Scientist: The target is a CopG family transcriptional regulator from Planococcus: MSKIEPKRLNKQPVEWELSELARNTVKHFSEYSERSEEAIVGRLIIGLLEDEDFVDWVRNKKNNKRILKELGLKLNDDL

The starting nanobody, numbered sequentially like the target, is: QVQLQESGGGLVMTGGSLRLSCAVSGRTDTIKIIAWFRQAPGKEREFVSGMLWKTGLTYSADSVKDRFTISRDKTKNTVYLQMNSLKPEDTAVYYCAASLRLDDGLRTSESEYDYWGQGTQVTVSS

Structure prediction before any mutation:
Amino acid sequence: MSKIEPKRLNKQPVEWELSELARNTVKHFSEYSERSEEAIVGRLIIGLLEDEDFVDWVRNKKNNKRILKELGLKLNDDL
Amino acid sequence: QVQLQESGGGLVMTGGSLRLSCAVSGRTDTIKIIAWFRQAPGKEREFVSGMLWKTGLTYSADSVKDRFTISRDKTKNTVYLQMNSLKPEDTAVYYCAASLRLDDGLRTSESEYDYWGQGTQVTVSS
């Protein structure tokens, strides 16, 4: 991952197709919250790291070390 | 709303090991990230290692990632920092900190943490 500490400023564009509902939802939430659409989406995506089933899936992958390194993360195998 | 209390600091020889503890209490359900920071004399407080509270995923500063491990005992609401292969440059006051928020990156800046412990001194002698 990063040769230094992870930083919020390492942002790059992505190419995704989102439904009209998804696009309009983030647009109006941005107006409501006075946060940028990218900040809102980024926060929601990082929230996937709180999904216990997803993390368990990562733990059980044979090549999970590659996945975790790409994310800049580690899993402890205690217990 | 969150209280943090570090313990386990002390004097240790170069190459030695030490385990710090952080007792976490209060509204612990509000914590998103818990982390260790350290501050050496005359230096800014710097990030050491952090953990997402809910899933236990961890991340560490490059300078310590092969030597230090953050962990948690869910039954005791206690967070640990296992420090191995200690060096004189690891000498610092170590702080436990909690953030109640996520953003679109992992939090490594002290300004992003909402609650702090009082610190515990670690001194590594030659």

Colleague: All structures and binding effects here are computed, not measured.

Scientist: What about p.Lys54Pro and p.Tyr59Arg in the binder's CDR2? Lys54 rests against target Glu52, and Tyr59 against target Leu73.

Colleague: Predicted binding is far weaker, with no reliable pose. Proline may constrain the loop badly, and charged arginine may be a poor partner for leucine.

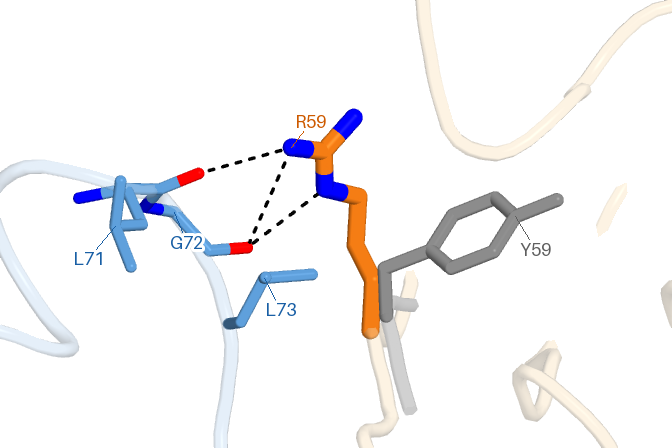
Binder p.Tyr59Arg near target Leu71, Gly72 and Leu73, with the old side chain gray, the new orange and target residues blue. These views use one predicted model apiece and draw its polar contacts as dashes; only those that persist from model to model count as bonds in the text.

Scientist: And p.Leu52Ile with p.Asp104Tyr? Leu52 in CDR2 touches target Leu49, while Asp104 in CDR3 meets target Gly42 and forms a salt bridge with Lys11.

Colleague: The calculation strongly disfavors the pair and cannot place the binder confidently. Tyrosine may fit poorly beside target Gly42, but neither mutation is tested alone.

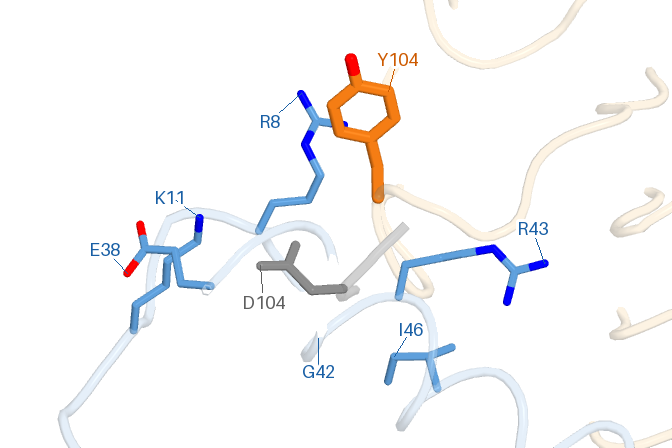
Binder p.Asp104Tyr, laid onto the earlier pose, near target Lys11 and Gly42.

Scientist: How do p.Thr30Ser, p.Thr55Val and p.Leu106Phe fare? Thr30 in CDR1 has no steady contact. Thr55 in CDR2 hydrogen-bonds to the target's Leu49 backbone amid Glu50, Glu52 and Val55. Leu106 in CDR3 touches target Leu73.

Colleague: They are expected to hurt greatly, and no dependable complex emerges. Valine resembles threonine in shape but lacks its hydroxyl, so losing that hydrogen bond is one plausible cause.

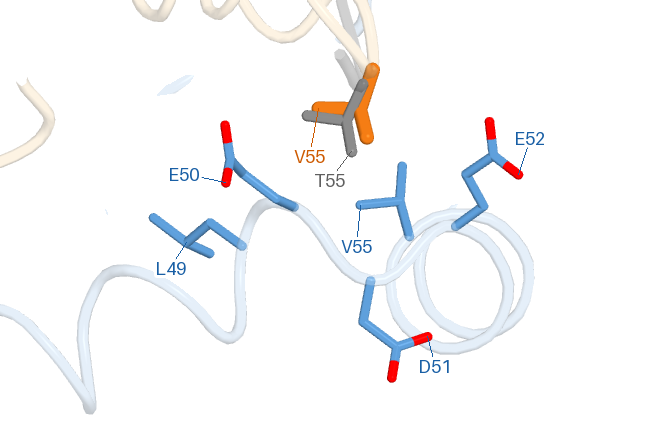
Binder p.Thr55Val beside target Leu49, Glu50, Glu52 and Val55.

Scientist: Consider p.Tyr59Glu and p.Leu102Glu. Tyr59 covers target Leu73. Leu102 in CDR3 lies against target Glu50, and its backbone hydrogen-bonds to Arg43.

Colleague: Predicted binding is much weaker, and the pose is uncertain. One new carboxylate would face a leucine and the other a glutamate, both probably costly pairings.

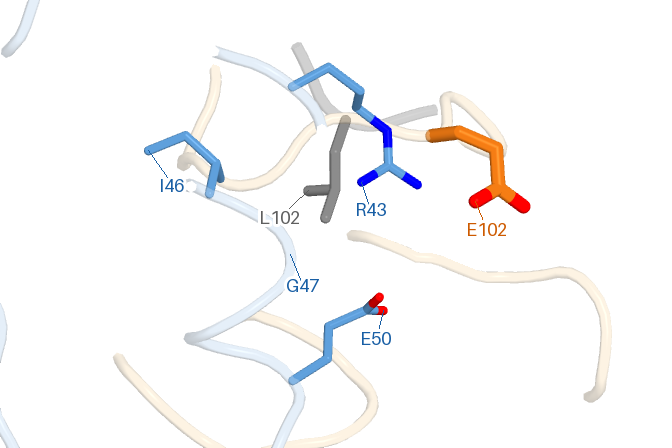
Binder p.Leu102Glu, laid onto the earlier pose, near target Arg43, Ile46 and Glu50.

Scientist: What if p.Leu102Glu comes with p.Leu57Trp and p.Leu106Tyr? Leu57 in CDR2 nestles among target Leu49, Val55, Leu73 and Leu75, while the other leucines meet target Arg43, Glu50 and Leu73.

Colleague: This variant is heavily disfavored by the calculation. Without a trustworthy pose, I can only suggest that tryptophan overfills the hydrophobic cluster or that glutamate repels target Glu50.

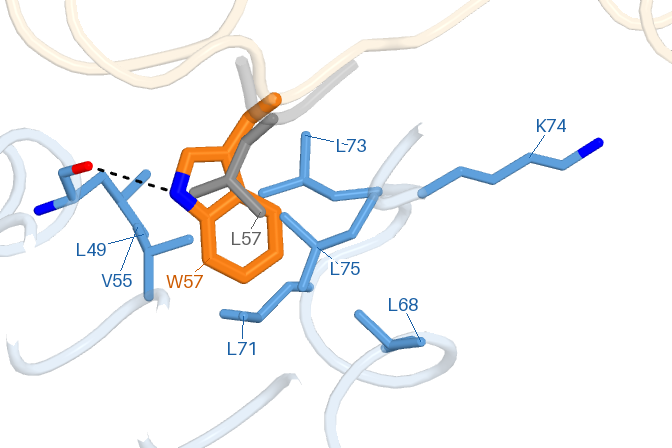
Binder p.Leu57Trp among target Leu49, Val55, Leu73 and Leu75.

Scientist: Take p.Leu57Ser, p.Asp103Leu and p.Glu112Asp. Leu57 fills that cluster. In CDR3, Asp103 grazes target Gly42, Arg43 and Ile46, and Glu112 has no lasting contact.

Colleague: Together they are expected to hurt badly, leaving the placement unresolved. Small, polar serine would probably leave the cluster unfilled.

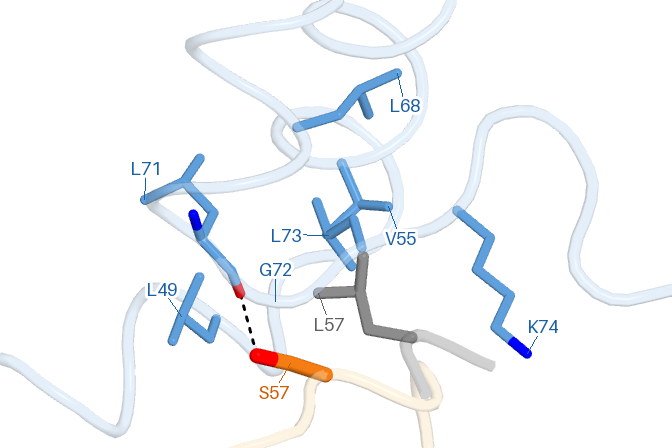
Binder p.Leu57Ser near target Leu49, Val55 and Leu73.

Scientist: What happens with p.Tyr59Leu and p.Leu106Lys? Both original residues lean on target Leu73.

Colleague: Predicted binding is far weaker, with no convincing pose. Removing a ring and adding a charge may spoil the nonpolar cover around that leucine.

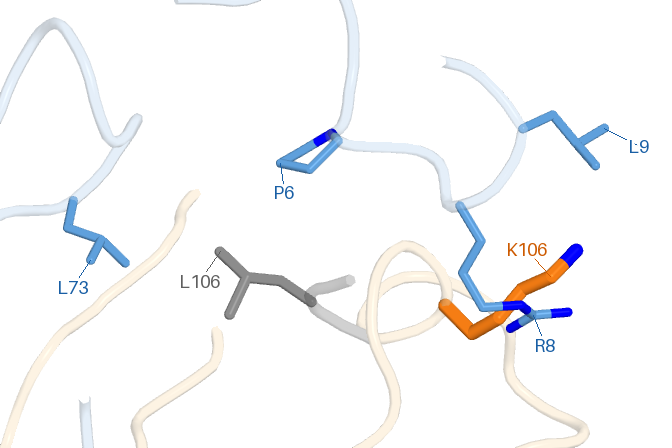
Binder p.Leu106Lys, laid onto the earlier pose, near target Arg8, Leu9 and Leu73.

Scientist: And p.Lys32Arg with p.Asp103Gln? Lys32 in CDR1 forms a salt bridge with target Glu50, and Asp103 skims the target helix around Arg43.

Colleague: The calculation favors this pair, so it becomes the template for further mutations. Arg32 keeps the bridge, though near target Arg43's like charge. Gln103 only brushes target Arg35, Arg43 and Ile46, and Asp104 loses its bridge to target Lys11. These contacts don't explain the gain.

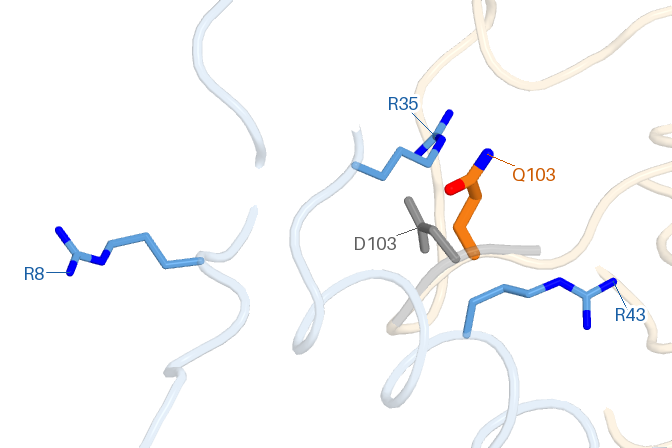
Binder p.Asp103Gln near target Arg8, Arg35 and Arg43.

Scientist: On that template, what about p.Leu102Ala, p.Asp104Gly and p.Arg107Gly in CDR3? Leu102 touches target Arg43, Ile46 and Glu50, Asp104 meets target Gly42, and Arg107 has no steady partner.

Colleague: They are expected to hurt severely. The pose shifts, Ala102 disengages, and Leu106 moves from target Leu73 to Ile46, although Gly104's backbone bonds to target Arg43. Lost packing and a floppier loop are likely causes.

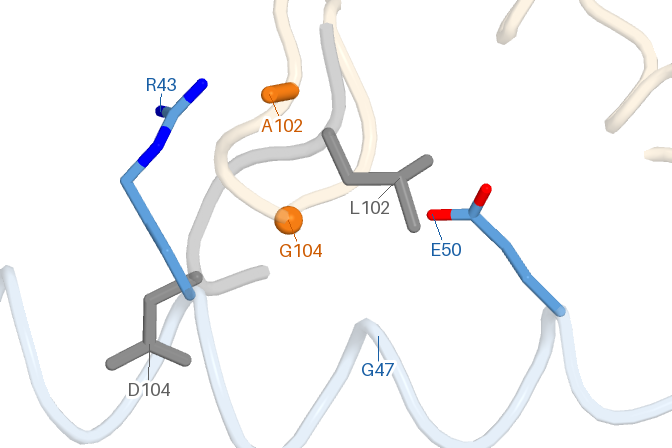
Binder p.Asp104Gly and p.Leu102Ala near target Arg43 and Glu50, with the old binder laid onto the new pose.

Scientist: How about p.Leu52Ile, p.Thr58Tyr and p.Ser99Ala? Leu52 touches target Leu49, Thr58 in CDR2 pairs backbone to backbone with target Lys74, and Ser99 in CDR3 makes no steady contact.

Colleague: Predicted binding is stronger, and all three enter the template. Tyr58 retains the backbone bond and lies along target Lys74, Leu75 and Asn76. Ile52 adds contact with target Glu50, while Ala99 stays uninvolved. The binder's own Lys74 gains a salt bridge to target Glu52, though its Arg101 nears target Arg35. Broader CDR2 packing may explain the gain.

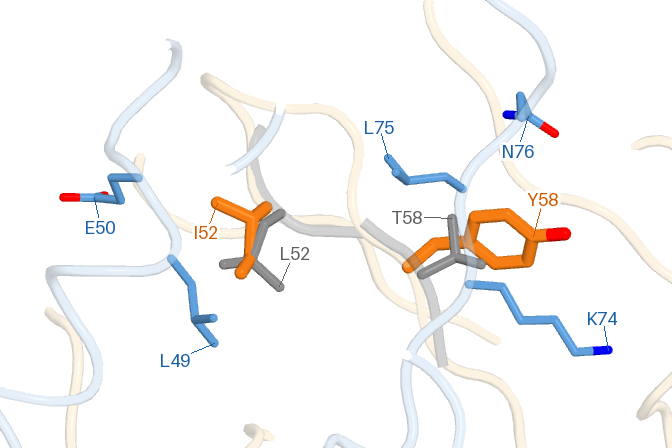
Binder p.Thr58Tyr and p.Leu52Ile with target Leu49, Glu50, Lys74, Leu75 and Asn76.

Scientist: Consider p.Lys54Leu and p.Tyr58Arg. Lys54 now only grazes target Glu50 and Glu52, and Tyr58 lines the target's Lys74 loop.

Colleague: The calculation strongly disfavors them. Leu54 touches target Glu50. Arg58 bonds to the backbone of target Lys74 and Leu75, but its charge sits near that lysine's, suggesting repulsion. Framework Ile70 also loses its backbone bond to target Asn76.

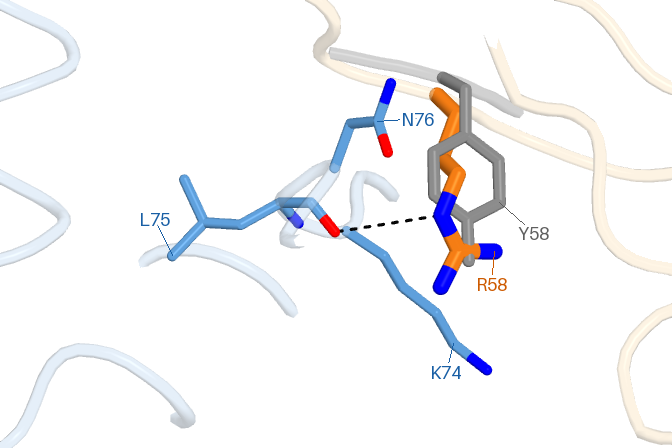
Binder p.Tyr58Arg beside target Lys74, Leu75 and Asn76.

Scientist: What of p.Arg32Gly, p.Tyr59Arg and p.Asp104Glu? The old residues meet target Glu50, Leu73 and Gly42, respectively.

Colleague: Predicted binding is weaker. Only glancing contacts remain: Gly32 with target Glu50, Arg59 with target Gly72 and Leu73, and Glu104 with target Ile46. Losing the salt bridge and aromatic packing probably contributes.

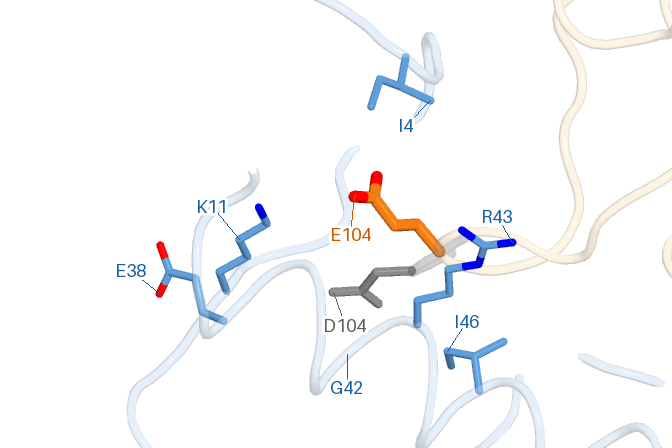
Binder p.Asp104Glu near target Lys11, Gly42 and Ile46.

Scientist: And p.Ile52Leu, p.Leu102His and p.Gln103Leu? Ile52 contacts target Leu49 and Glu50, Leu102 covers target Ile46 and Glu50, and Gln103 brushes target Arg43 and Ile46.

Colleague: That combination is expected to hurt. Leu52 loses target Glu50, His102 rests on target Arg43 instead of its old partners, and Leu103 stays peripheral. Thinner packing around target Ile46 and Glu50 may be responsible.

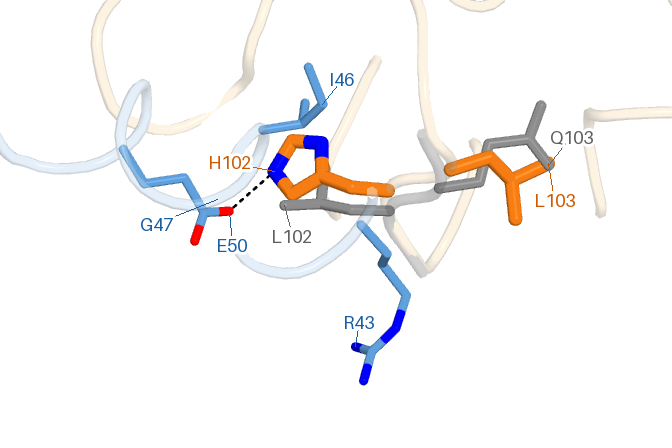
Binder p.Leu102His and p.Gln103Leu near target Arg43, Ile46 and Glu50.

Scientist: Take p.Leu57Lys, p.Tyr59His and p.Leu102Ile. Leu57 occupies the hydrophobic cluster, Tyr59 touches target Leu73, and Leu102 meets target Ile46 and Glu50.

Colleague: Predicted binding is much weaker, with no credible pose. Burying lysine's charge among nonpolar side chains is my main suspect, though the other mutations may contribute.

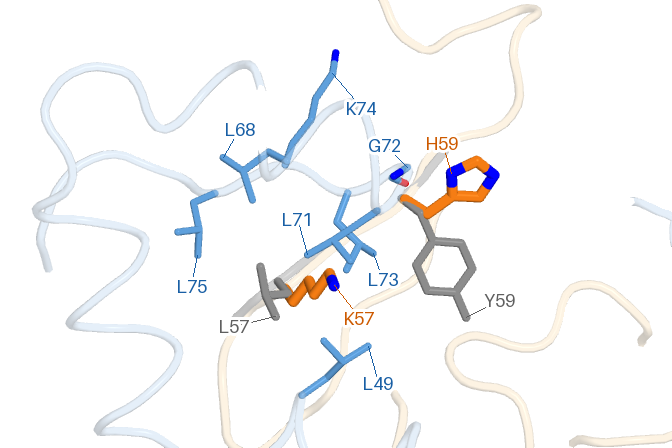
Binder p.Leu57Lys and p.Tyr59His, laid onto the earlier pose, near target Leu49, Leu73 and Leu75.

Scientist: How do p.Leu106Tyr and p.Arg107Ser fare? Leu106 rests on target Leu73, and Arg107 has no regular contact.

Colleague: They are favored by the calculation and join the template. Tyr106 keeps target Leu73, adds Gly72 and hydrogen-bonds to the backbone of Leu71. That anchoring plausibly helps, although Ser107, still without steady contact, could act indirectly. The earlier variant containing Tyr106 may therefore have suffered from its other mutations.

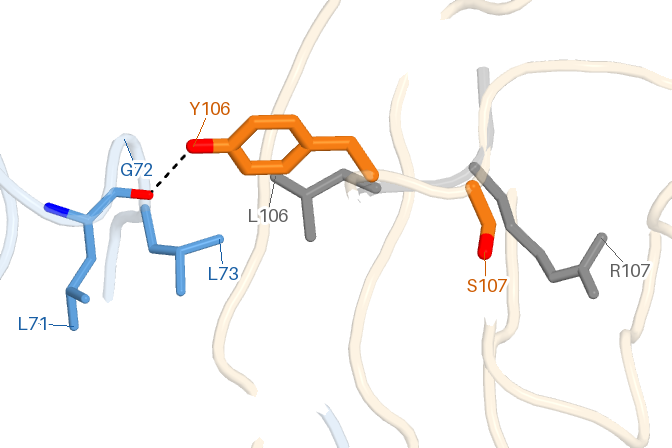
Binder p.Leu106Tyr and p.Arg107Ser with target Leu71, Gly72 and Leu73.

Scientist: What about p.Leu57Ser with p.Tyr58Thr? These neighbors contact the target's hydrophobic cluster and Lys74 loop, respectively.

Colleague: They are expected to hurt greatly. The binder shifts, with Ser57 bonding to target Leu71's backbone and Thr58 pairing with target Gly72 instead of Lys74. Despite new contacts elsewhere, Tyr59 leaves target Leu73 and Ile70 leaves target Asn76. The larger side chains seem to hold CDR2 in register.

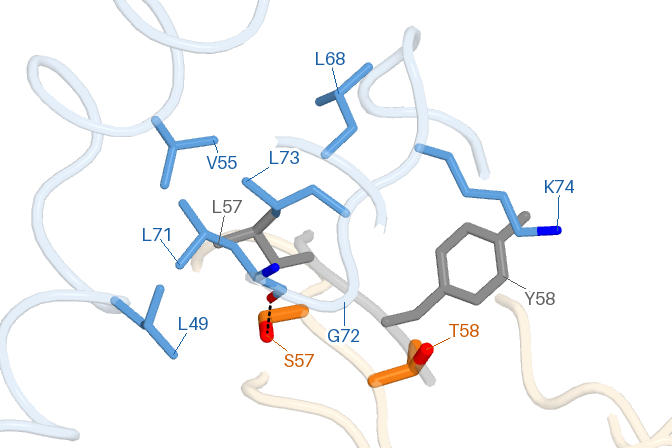
Binder p.Leu57Ser and p.Tyr58Thr near target Leu71, Gly72, Leu73 and Lys74.

Scientist: And p.Tyr58Asp with p.Asp104Glu? Tyr58 spans target Lys74 to Asn76, and Asp104 sits against target Gly42.

Colleague: The calculation disfavors this variant by a wide margin. Glu104 reaches target Leu9 and forms a salt bridge with Lys11, but Asp58 loses the backbone pairing and scarcely meets the loop. Ile70's bond to target Asn76 also goes. Those losses apparently outweigh the new bridge.

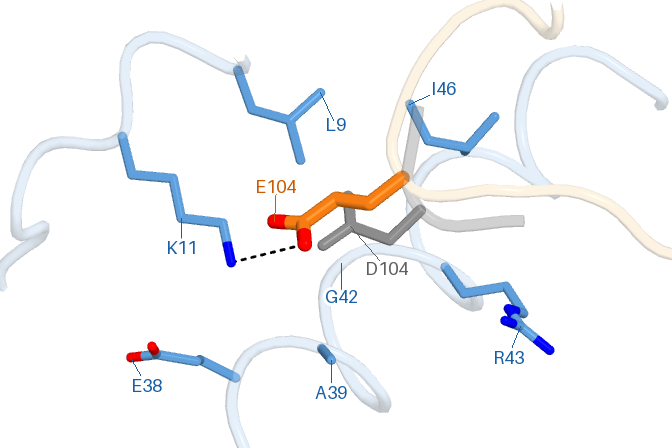
Binder p.Asp104Glu near target Leu9, Lys11 and Gly42.

Scientist: Starting from those same contacts, what do p.Tyr58Ser and p.Asp104Arg give?

Colleague: Predicted binding is weaker. Ser58 preserves the backbone bond but not the ring's packing. Arg104 touches target Leu9, Ala39 and Gly42 and bridges to Glu38, yet approaches positive Lys11. Lost packing, repulsion or both could account for it.

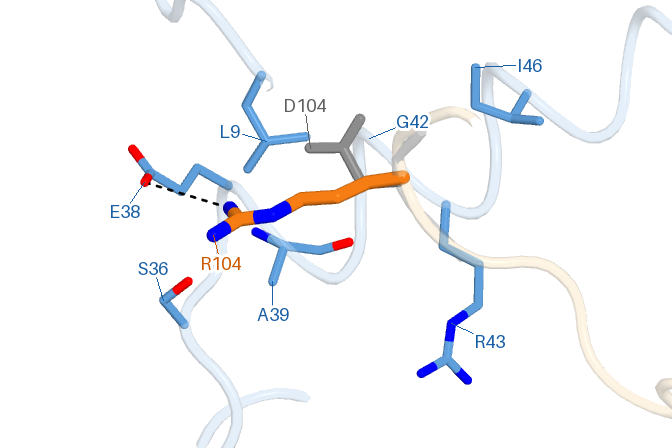
Binder p.Asp104Arg near target Leu9, Glu38, Ala39 and Gly42.

Scientist: Consider p.Arg32His and p.Tyr58Arg. Arg32 bridges to target Glu50 near Arg43, and Tyr58 lies along the target's Lys74 loop.

Colleague: The pair is expected to hurt a great deal. His32 trades the salt bridge for a hydrogen bond, and Arg58 again bonds to the loop's backbone with its charge near target Lys74. Both changes plausibly worsen the electrostatics.

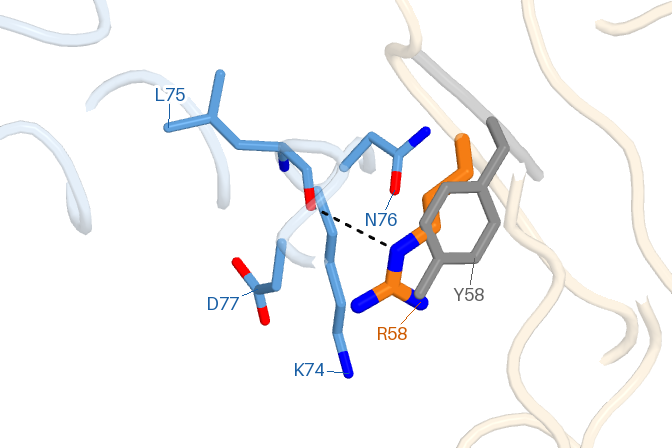
Binder p.Tyr58Arg alongside target Lys74, Leu75, Asn76 and Asp77.

Scientist: Which design comes out best overall?

Colleague: The template carrying p.Lys32Arg, p.Leu52Ile, p.Thr58Tyr, p.Ser99Ala, p.Asp103Gln, p.Leu106Tyr and p.Arg107Ser. Its predicted binding is far stronger than the starting design's, with a confidently modelled interface.

Its sequence is: QVQLQESGGGLVMTGGSLRLSCAVSGRTDTIRIIAWFRQAPGKEREFVSGMIWKTGLYYSADSVKDRFTISRDKTKNTVYLQMNSLKPEDTAVYYCAAALRLQDGYSTSESEYDYWGQGTQVTVSS

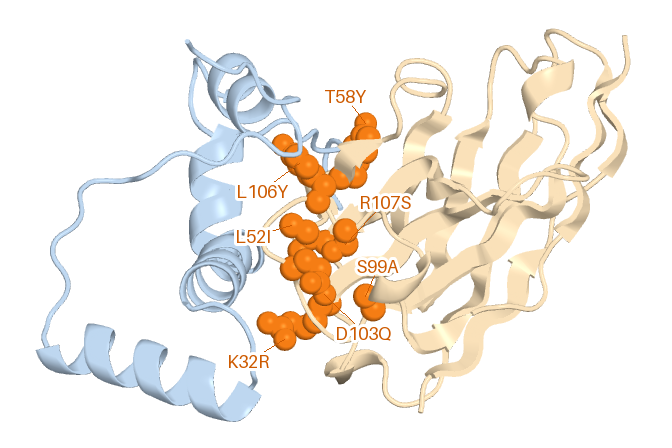
The final complex, with the target pale blue, the binder pale orange and side chains that differ from the start as orange spheres.

Scientist: So what does this target want from a binder?

Colleague: Mutations always come in groups here, so individual preferences are inferred. The predictions favor a nonpolar center, with binder Leu57 among target Leu49, Val55, Leu73 and Leu75, flanked by binder Ile52 and Tyr59. Binder Leu102 extends the packing to target Ile46 and Glu50.

Around that center, they favor residues that combine packing with hydrogen bonds to the target's backbone: Thr55 at target Leu49, Tyr106 at target Leu71, and Tyr58, through its own backbone, at target Lys74. They also favor a positive side chain at binder position 32, facing target Glu50.

The disfavored variants suggest avoiding charged, small polar or very bulky residues at binder position 57, replacements for the tyrosines at 58 and 59, and loss of Leu102. New salt bridges from position 104 do not make up for losing Tyr58, so the predictions favor preserving the fit along the target's loop from Gly72 to Asn76 over adding charge pairs there.